Q: The target is Ypar14, a super integron cassette protein from Pseudomonadota: MLVWDETDVLTVLEVIPKTERDGIWHLYEVEKDGIKLVIHIYQYDGDVRFELINTINNATIFSMSILDCDGVLRKKDTTGEYLQFAPAKCFSHRYDGETTIPYGVRVMVNPSISIELYR

The starting design is a 73-residue minibinder: RRVAEMNEENRTVRFDIDDDEITVTIRRKGRPDVEWVFDKNDEENEPTIKVLKRAYYSARDSGGYVEGDDDDQ

Modelled complex:
Amino acid sequence: MLVWDETDVLTVLEVIPKTERDGIWHLYEVEKDGIKLVIHIYQYDGDVRFELINTINNATIFSMSILDCDGVLRKKDTTGEYLQFAPAKCFSHRYDGETTIPYGVRVMVNPSISIELYR
Amino acid sequence: RRVAEMNEENRTVRFDIDDDEITVTIRRKGRPDVEWVFDKNDEENEPTIKVLKRAYYSARDSGGYVEGDDDDQ
């Protein structure tokens, strides 16, 4: 179960989500400077999906998921205002068999769209 | 009719709730305003209206700007 404040997310992303009636998923779409950011939040499962799409040719530039994410927070510091998704299972940089290194994700849309993995 | 605003240096997020509609306005410095209007009587808007009502109270409770008299609005 994701711990989050929906108002914080719409505030940072500056967009109203499309929402499933029972709150099963929230979809945020932000388009800026030729890039489209797509975030699906499945709050009951704690699954979060991220995509970056080139709006000129509609190609997916980047795609990842966080599984069993505990929460997301709005953060504001000298780097700017961003969402910080709690570290959880995601892609590892190095395959070593069965070990997965969890990463958190930071997302911002001002001044530009960016996604950053953090530990 | 009630209004709550979250005012920051370069951005304002405004929630305006009346009997029939919820209007969300985002003003960003140096960019055009963006506005959404949701009809409260449209069943397709029900999930969105729930999200926006929570957002209104969150904005109000965070010490943001509040406009309108609850008794007169």
């Amino acid at each position: 179960m994701l711990v989050w404040d929906e108002t914080d997310v719409l505030t940072v992303l500056e967009v109203i989500p499309k929402t499933e009636r029972d709150g099963i998923w929230h979809l945020y779409e932000v388009e800026k400077d030729g890039i489209k950011l797509v975030i699906h939040i499945y709050q009951y499962d704690g699954d979060v999906r991220f995509e970056l799409i080139n709006t000129i040719n509609n190609a997916t530039i980047f795609s990842m998921s966080i599984l069993d994410c505990d929460g997301v927070l709005r953060k504001k510091d000298t780097t700017g205002e961003y969402l910080q998704f709690a570290p959880a299972k995601c892609f590892s940089h190095r395959y070593d068999g069965e070990t997965t290194i969890p990463y958190g994700v930071r997302v911002m849309v001002n001044p530009s769209i960016s996604i950053e993995l953090y530990r | 009719r009630r209004v709550a605003e979250m005012n920051e240096e370069n951005r304002t997020v405004r929630f305006d709730i009346d009997d029939d509609e919820i209007t969300v306005t985002i003003r960003r410095k140096g960019r055009p305003d963006v506005e959404w209007v949701f009809d409260k009587n449209d069943e397709e808007n029900e999930p969105t209206i729930k999200v926006l009502k929570r957002a209104y109270y969150s904005a109000r409770d965070s010490g943001g700007y509040v406009e309108g008299d609850d008794d007169d609005q």

How does it sit on the target?

A: It uses a sheet and a helix. Binder V24, W36, F38 and L52 gather around target I16, while binder R11, I26 and R28 meet target E14 in the same loop. Binder E8 pairs with target R74 and K76. Along the binder's helix, R54 pairs with target E6, and A55 and S58 rest against target T7. All structures and outcomes here are computed predictions, not measurements.

Q: Is binder R11→N, in the second strand, predicted to be worth keeping?

A: No, predicted binding declines sharply. The arginine forms salt bridges with target E14 and E81 and a hydrogen bond to the backbone of target T11. With asparagine, no reliable pose emerges, probably because it lacks both the reach and the charge.

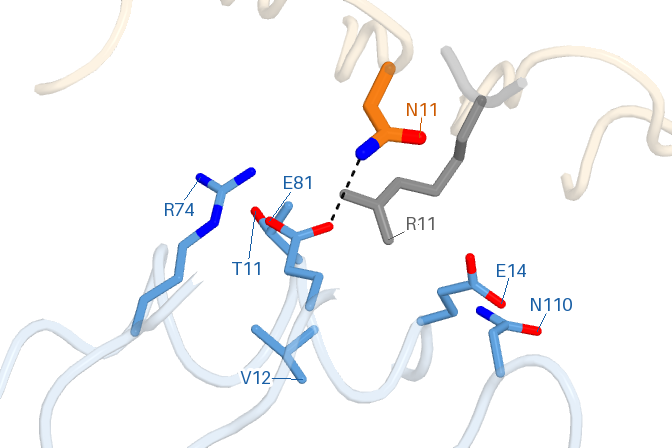
Binder R11→N near target T11, E14 and E81, with the old side chain gray, the new one orange and target residues blue. Here and below, any dashes link polar atoms that lie close in one sampled model; the description keeps to bonds found in a majority of the models.

Q: Is modelled binding better after R11→K?

A: It is about the same, so arginine stays. Lysine keeps both salt bridges and the backbone hydrogen bond, which suggests that another long, positive side chain can do this job.

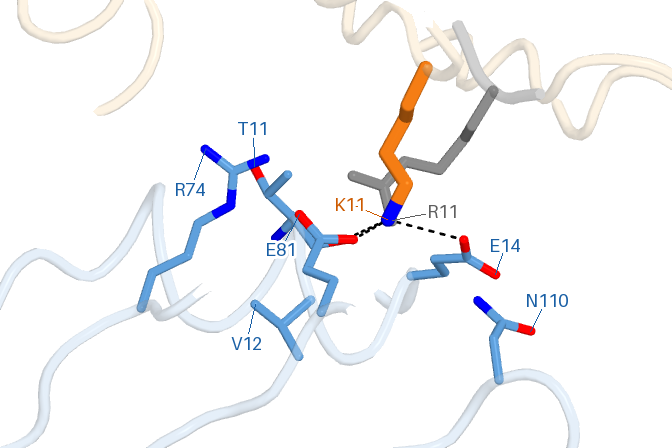
Binder R11→K beside target T11, E14, R74 and E81.

Q: Does V34→L, in the binder's fourth strand, tighten or loosen the modelled complex?

A: It tightens it greatly, and L34 enters the working design. Valine has no consistent contact with the target, while leucine just reaches target E14. The longer side chain may fill space at the edge of the interface, but so light a contact hardly explains so large a gain.

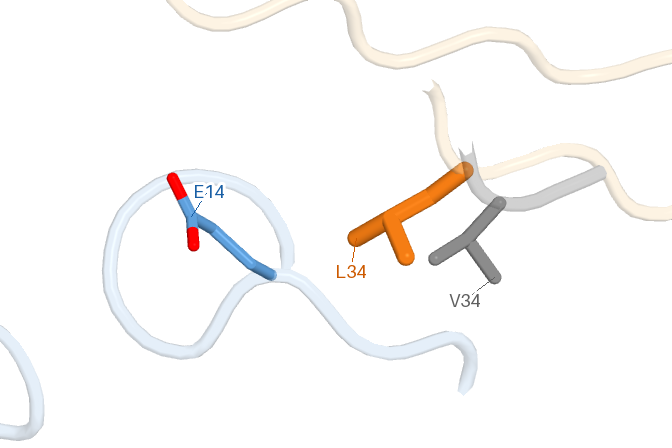
Binder V34→L beside target E14.

Q: Does R54→M, in the helix, make this a weaker binder in the predictions?

A: Yes, it is predicted to be weaker. The salt bridge with target E6 disappears, and methionine only grazes target T7. It offers much of arginine's length but nothing to pair with a carboxylate.

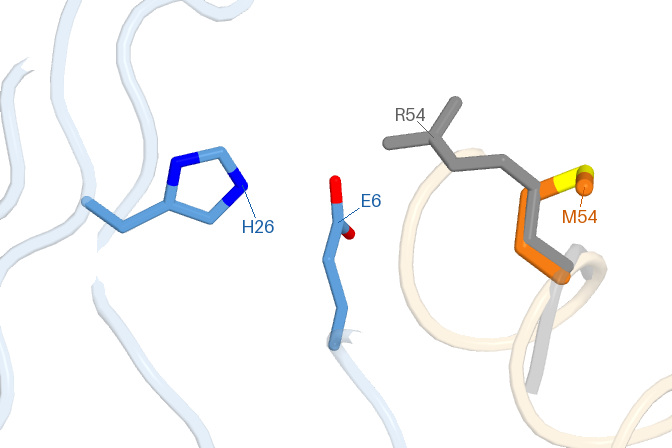
Binder R54→M near target E6 and H26.

Q: Would a variant with V13→T, in the second strand, be expected to outcompete the working design?

A: No, it would be expected to lose. Both side chains touch target T11 only lightly, so the contacts don't explain it. Threonine swaps a methyl for a hydroxyl, which may be unwelcome at a partly buried site.

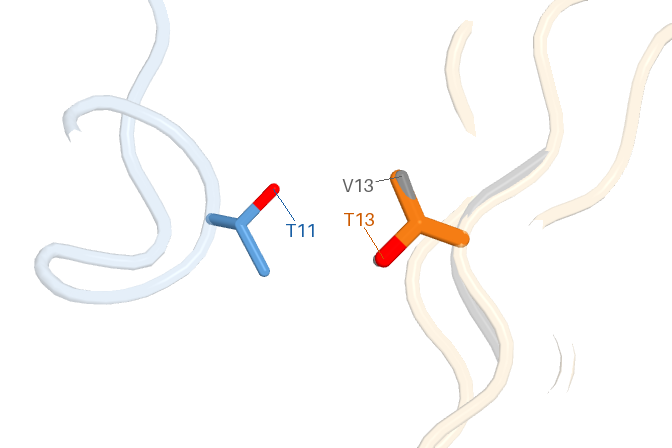
Binder V13→T beside target T11.

Q: Would the predictions support keeping I26→V, in the binder's third strand?

A: No, computed binding falls steeply. Isoleucine lies against target E14, whereas valine, one carbon smaller, scarcely reaches it. Glutamate has a nonpolar stem as well as a charged tip, and close packing against it seems to matter.

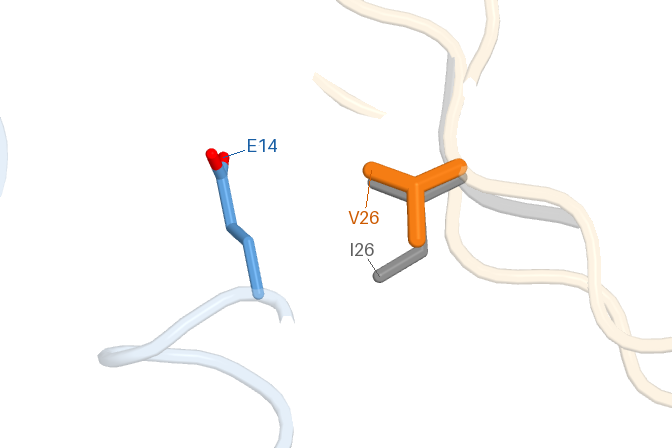
Binder I26→V beside target E14.

Q: Is predicted binding better after S58→H, in the binder's helix?

A: It is essentially unchanged, and serine stays. Histidine keeps the contact with target T7 and adds a hydrogen bond to target D5. That bond may do little more than replace one to water.

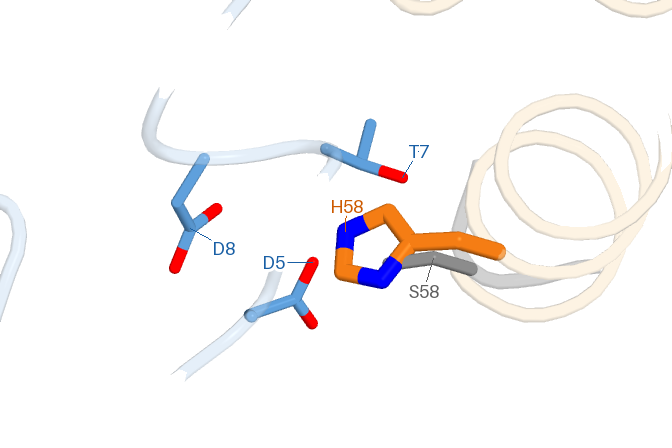
Binder S58→H near target D5, T7 and D8.

Q: Does V24→Y, in the binder's third strand, make the modelled complex tighter or looser?

A: Much looser. Valine belongs to the hydrophobic cluster around target I16, and with tyrosine the binder cannot be placed with confidence. The large ring probably overcrowds that cluster.

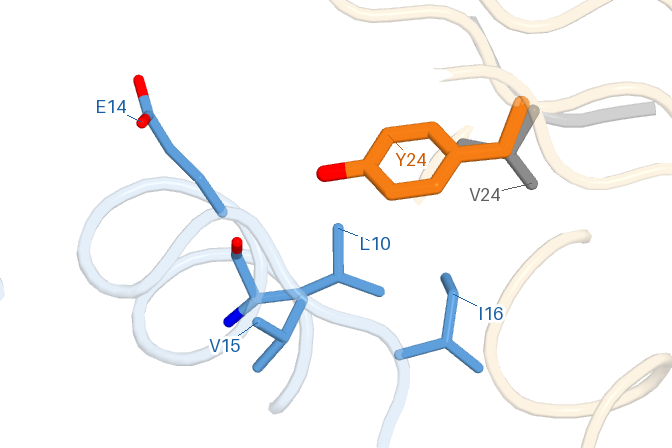
Binder V24→Y near target L10, E14, V15 and I16.

Q: Is I26→K predicted to weaken the binder?

A: Yes, severely. Isoleucine's packing against target E14 gives way to an uncertain pose. Lysine beside glutamate sounds attractive, but together with the valine result, this suggests that the position needs nonpolar bulk.

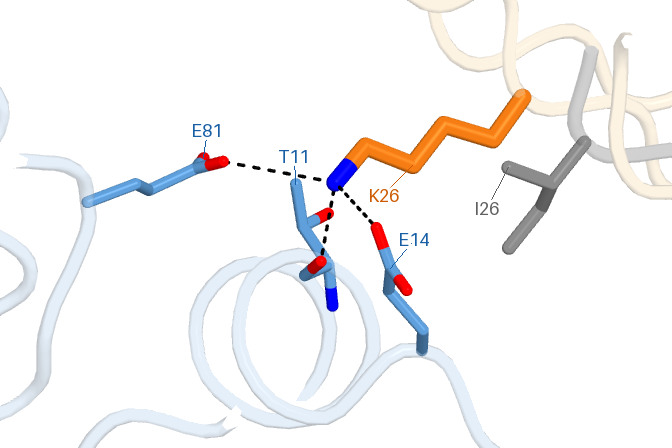
Binder I26→K near target T11, E14 and E81.

Q: With L34 in place, might an R11→N variant outcompete the working design in the model?

A: No, it is predicted to lose badly. As before, arginine anchors to target T11, E14 and E81, and asparagine leaves no convincing pose. Binder L34 does not compensate.

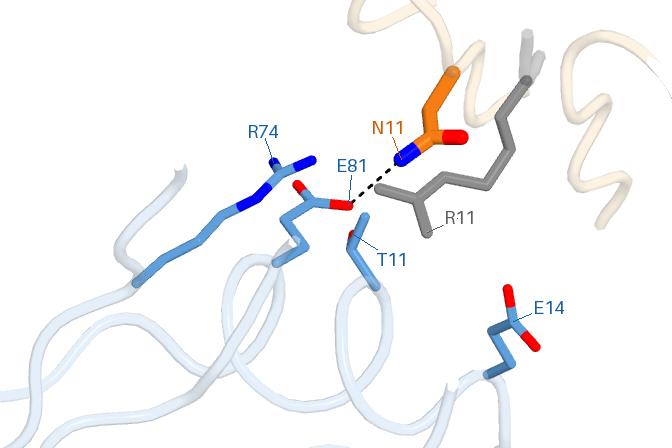
Binder R11→N beside target T11, E14, R74 and E81.

Q: What about reversing that charge with R11→E? Is it worth adopting?

A: No, modelled binding drops a long way. Glutamate pairs with target R74, but gives up arginine's bonds and sits near the like charge of target E81. Binder E8 loses its own bridge to target R74, and binder V24 comes away from target I16. New packing by binder F15, I26 and L34 apparently cannot cover those losses.

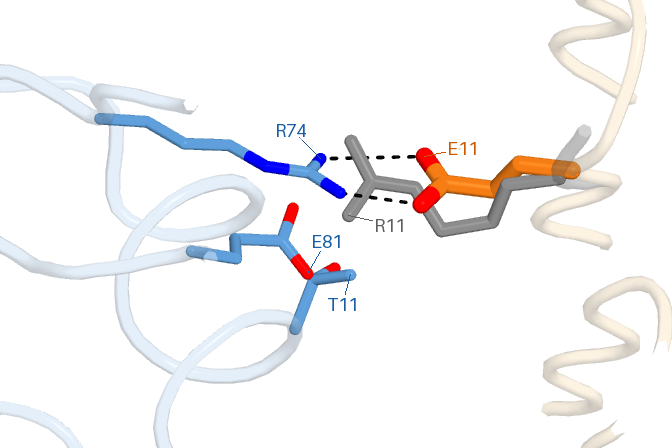
Binder R11→E near target T11, R74 and E81, with the old binder laid onto the new pose.

Q: Does computed binding improve with W36→Y, in the binder's fourth strand?

A: It stays about level, so tryptophan remains. Tryptophan covers target V15 and I16. Tyrosine keeps the latter contact and hydrogen-bonds to the backbone of target E14, perhaps an even trade for the lost packing.

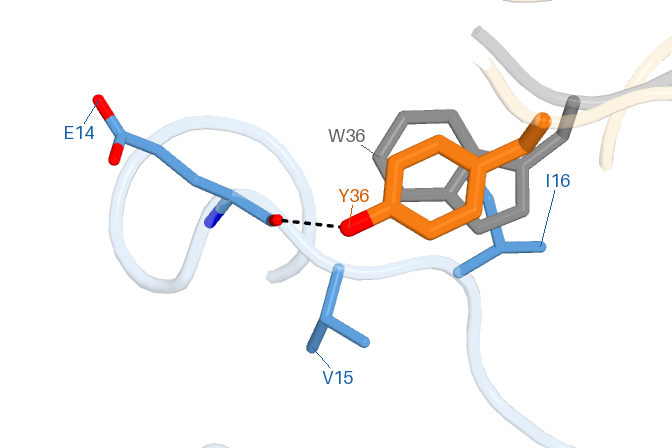
Binder W36→Y beside target E14, V15 and I16.

Q: Does binder R54→S tighten or loosen the predicted complex?

A: It loosens it. Serine merely brushes target T7, and the bridge to target E6 is gone, although binder R11 gains packing against target E14. Since both methionine and serine fall short, the missing charge is the likely cause.

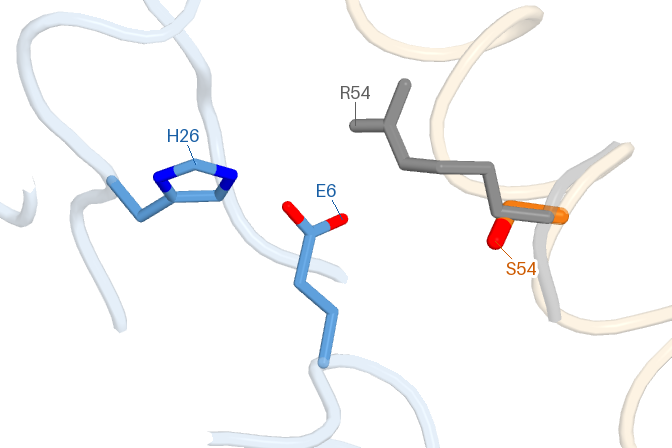
Binder R54→S near target E6 and H26.

Q: Is the binder expected to be weaker with M6→I, in its first strand?

A: It is predicted to be roughly equivalent, and methionine stays. Methionine rests against target T7, while isoleucine skims target T7 and T11. That packing seems to contribute little.

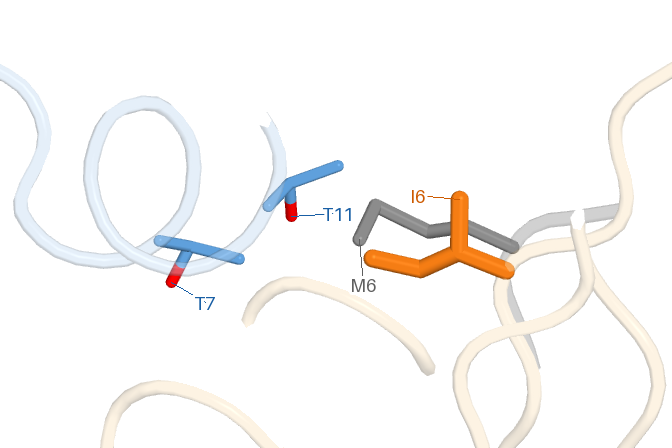
Binder M6→I near target T7 and T11.

Q: Would a variant with A59→V, in the helix, beat the working design in the predictions?

A: Yes, plausibly it would, and V59 is carried forward with L34. Alanine makes no lasting target contact, whereas valine lightly touches target T7. Binder M6 moves its packing from target T7 to T11, and binder S58 stops pressing on target T7. Valine may fill a small gap, though the rearranged neighbours could also contribute.

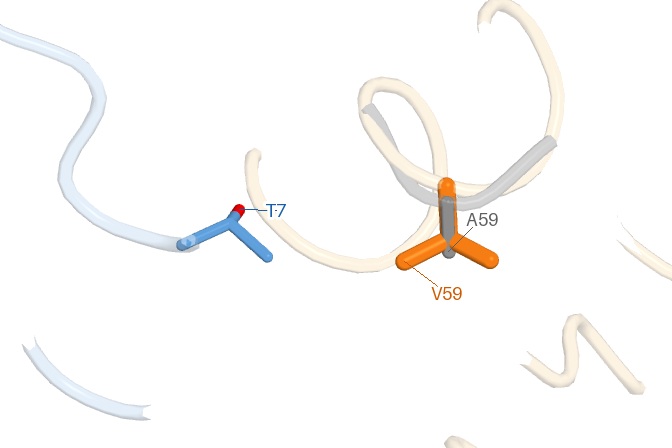
Binder A59→V beside target T7.

Q: Would binder R54→F be a change to keep?

A: No, predicted binding is far worse. Phenylalanine lies against target E6 but cannot form a salt bridge with it, and a new backbone hydrogen bond between binder P47 and target T19 doesn't make up the difference. Covering a carboxylate with a nonpolar ring is probably costly.

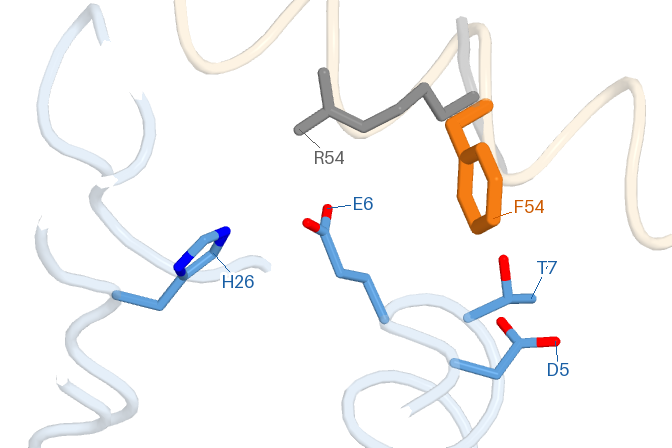
Binder R54→F near target D5, E6, T7 and H26.

Q: Now that the binder has L34 and V59, is modelled binding better after R11→K, or not?

A: Better, yes, and K11 joins the working design. Lysine preserves the bonds to target T11, E14 and E81, shifts its packing from target T11 to E14, and avoids arginine's closeness to the positive target R74. Binder E8 also gains a bridge to target K76, and binder V13 settles against target T11. The same change is neutral in the starting design, so the benefit seems to depend on its surroundings.

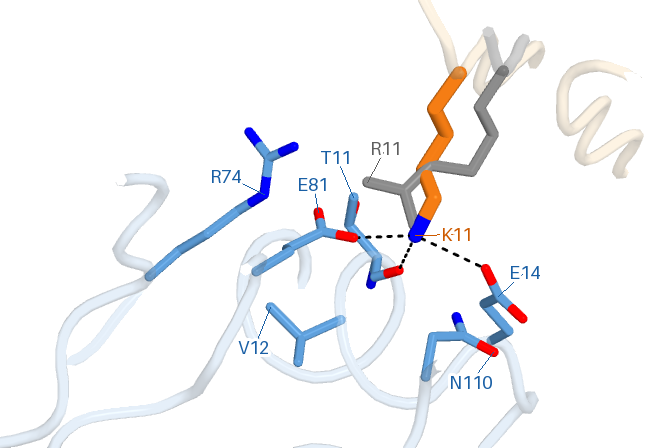
Binder R11→K beside target T11, E14, R74 and E81.

Q: Does A55→Y, in the binder's helix, tighten or loosen the computed complex?

A: It loosens it greatly. Alanine sits against target T7; tyrosine reaches target L10 as well, but the pose shifts. Binder M6 now meets target R74 and K75, and binder E8 loses its bridge to target K76. Binder K11 loses its hydrogen bond to target T11 and approaches the like charge of target R74. The ring probably pushes the binder out of alignment.

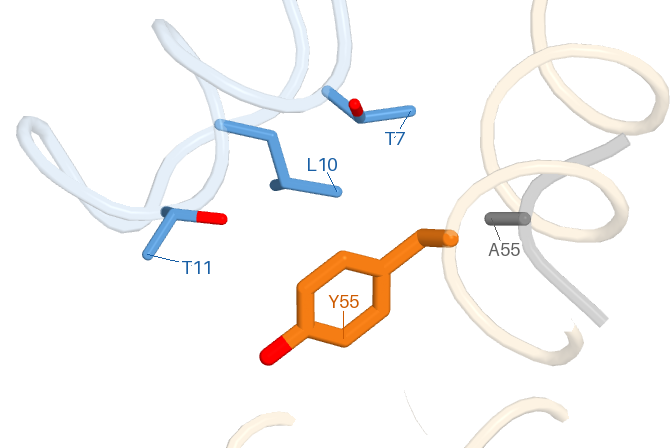
Binder A55→Y near target T7, L10 and T11, with the old binder laid onto the new pose.

Q: Which variant ranks highest overall?

A: The one combining R11→K, V34→L and A59→V, which has a confidently modelled interface and is predicted to bind far better than the start: RRVAEMNEENKTVRFDIDDDEITVTIRRKGRPDLEWVFDKNDEENEPTIKVLKRAYYSVRDSGGYVEGDDDDQ

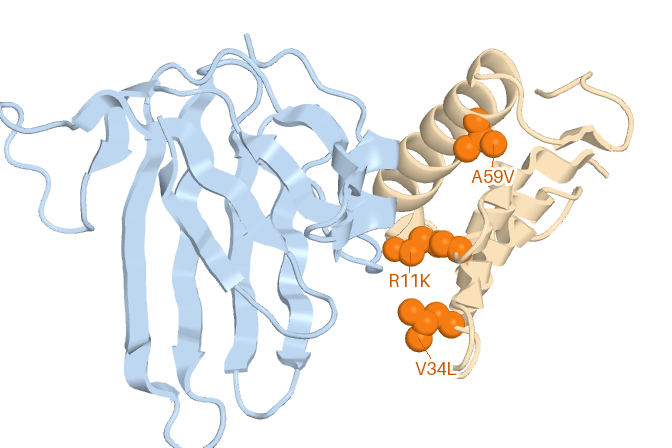
The whole final complex, with the target pale blue, the binder pale orange and the side chains that differ from the start as orange spheres.

Q: So what does this target want from a binder?

A: The predictions favor long, positive side chains facing its glutamates: lysine or arginine at binder position 11 for target E14 and E81, with lysine ahead once L34 and V59 are present, and arginine at binder position 54 for target E6.

They also favor closely sized nonpolar residues on the binder: V24 against target I16, I26 and L34 by target E14, V13 by target T11, and A55 and V59 by target T7. Either tryptophan or tyrosine serves at binder position 36, and positions 6 and 58 tolerate the alternatives tried.

They disfavor removing the positive charge at binder position 11 or 54, adding polarity at 13, shortening or charging 26, and placing a ring as large as tyrosine's at 24 or 55.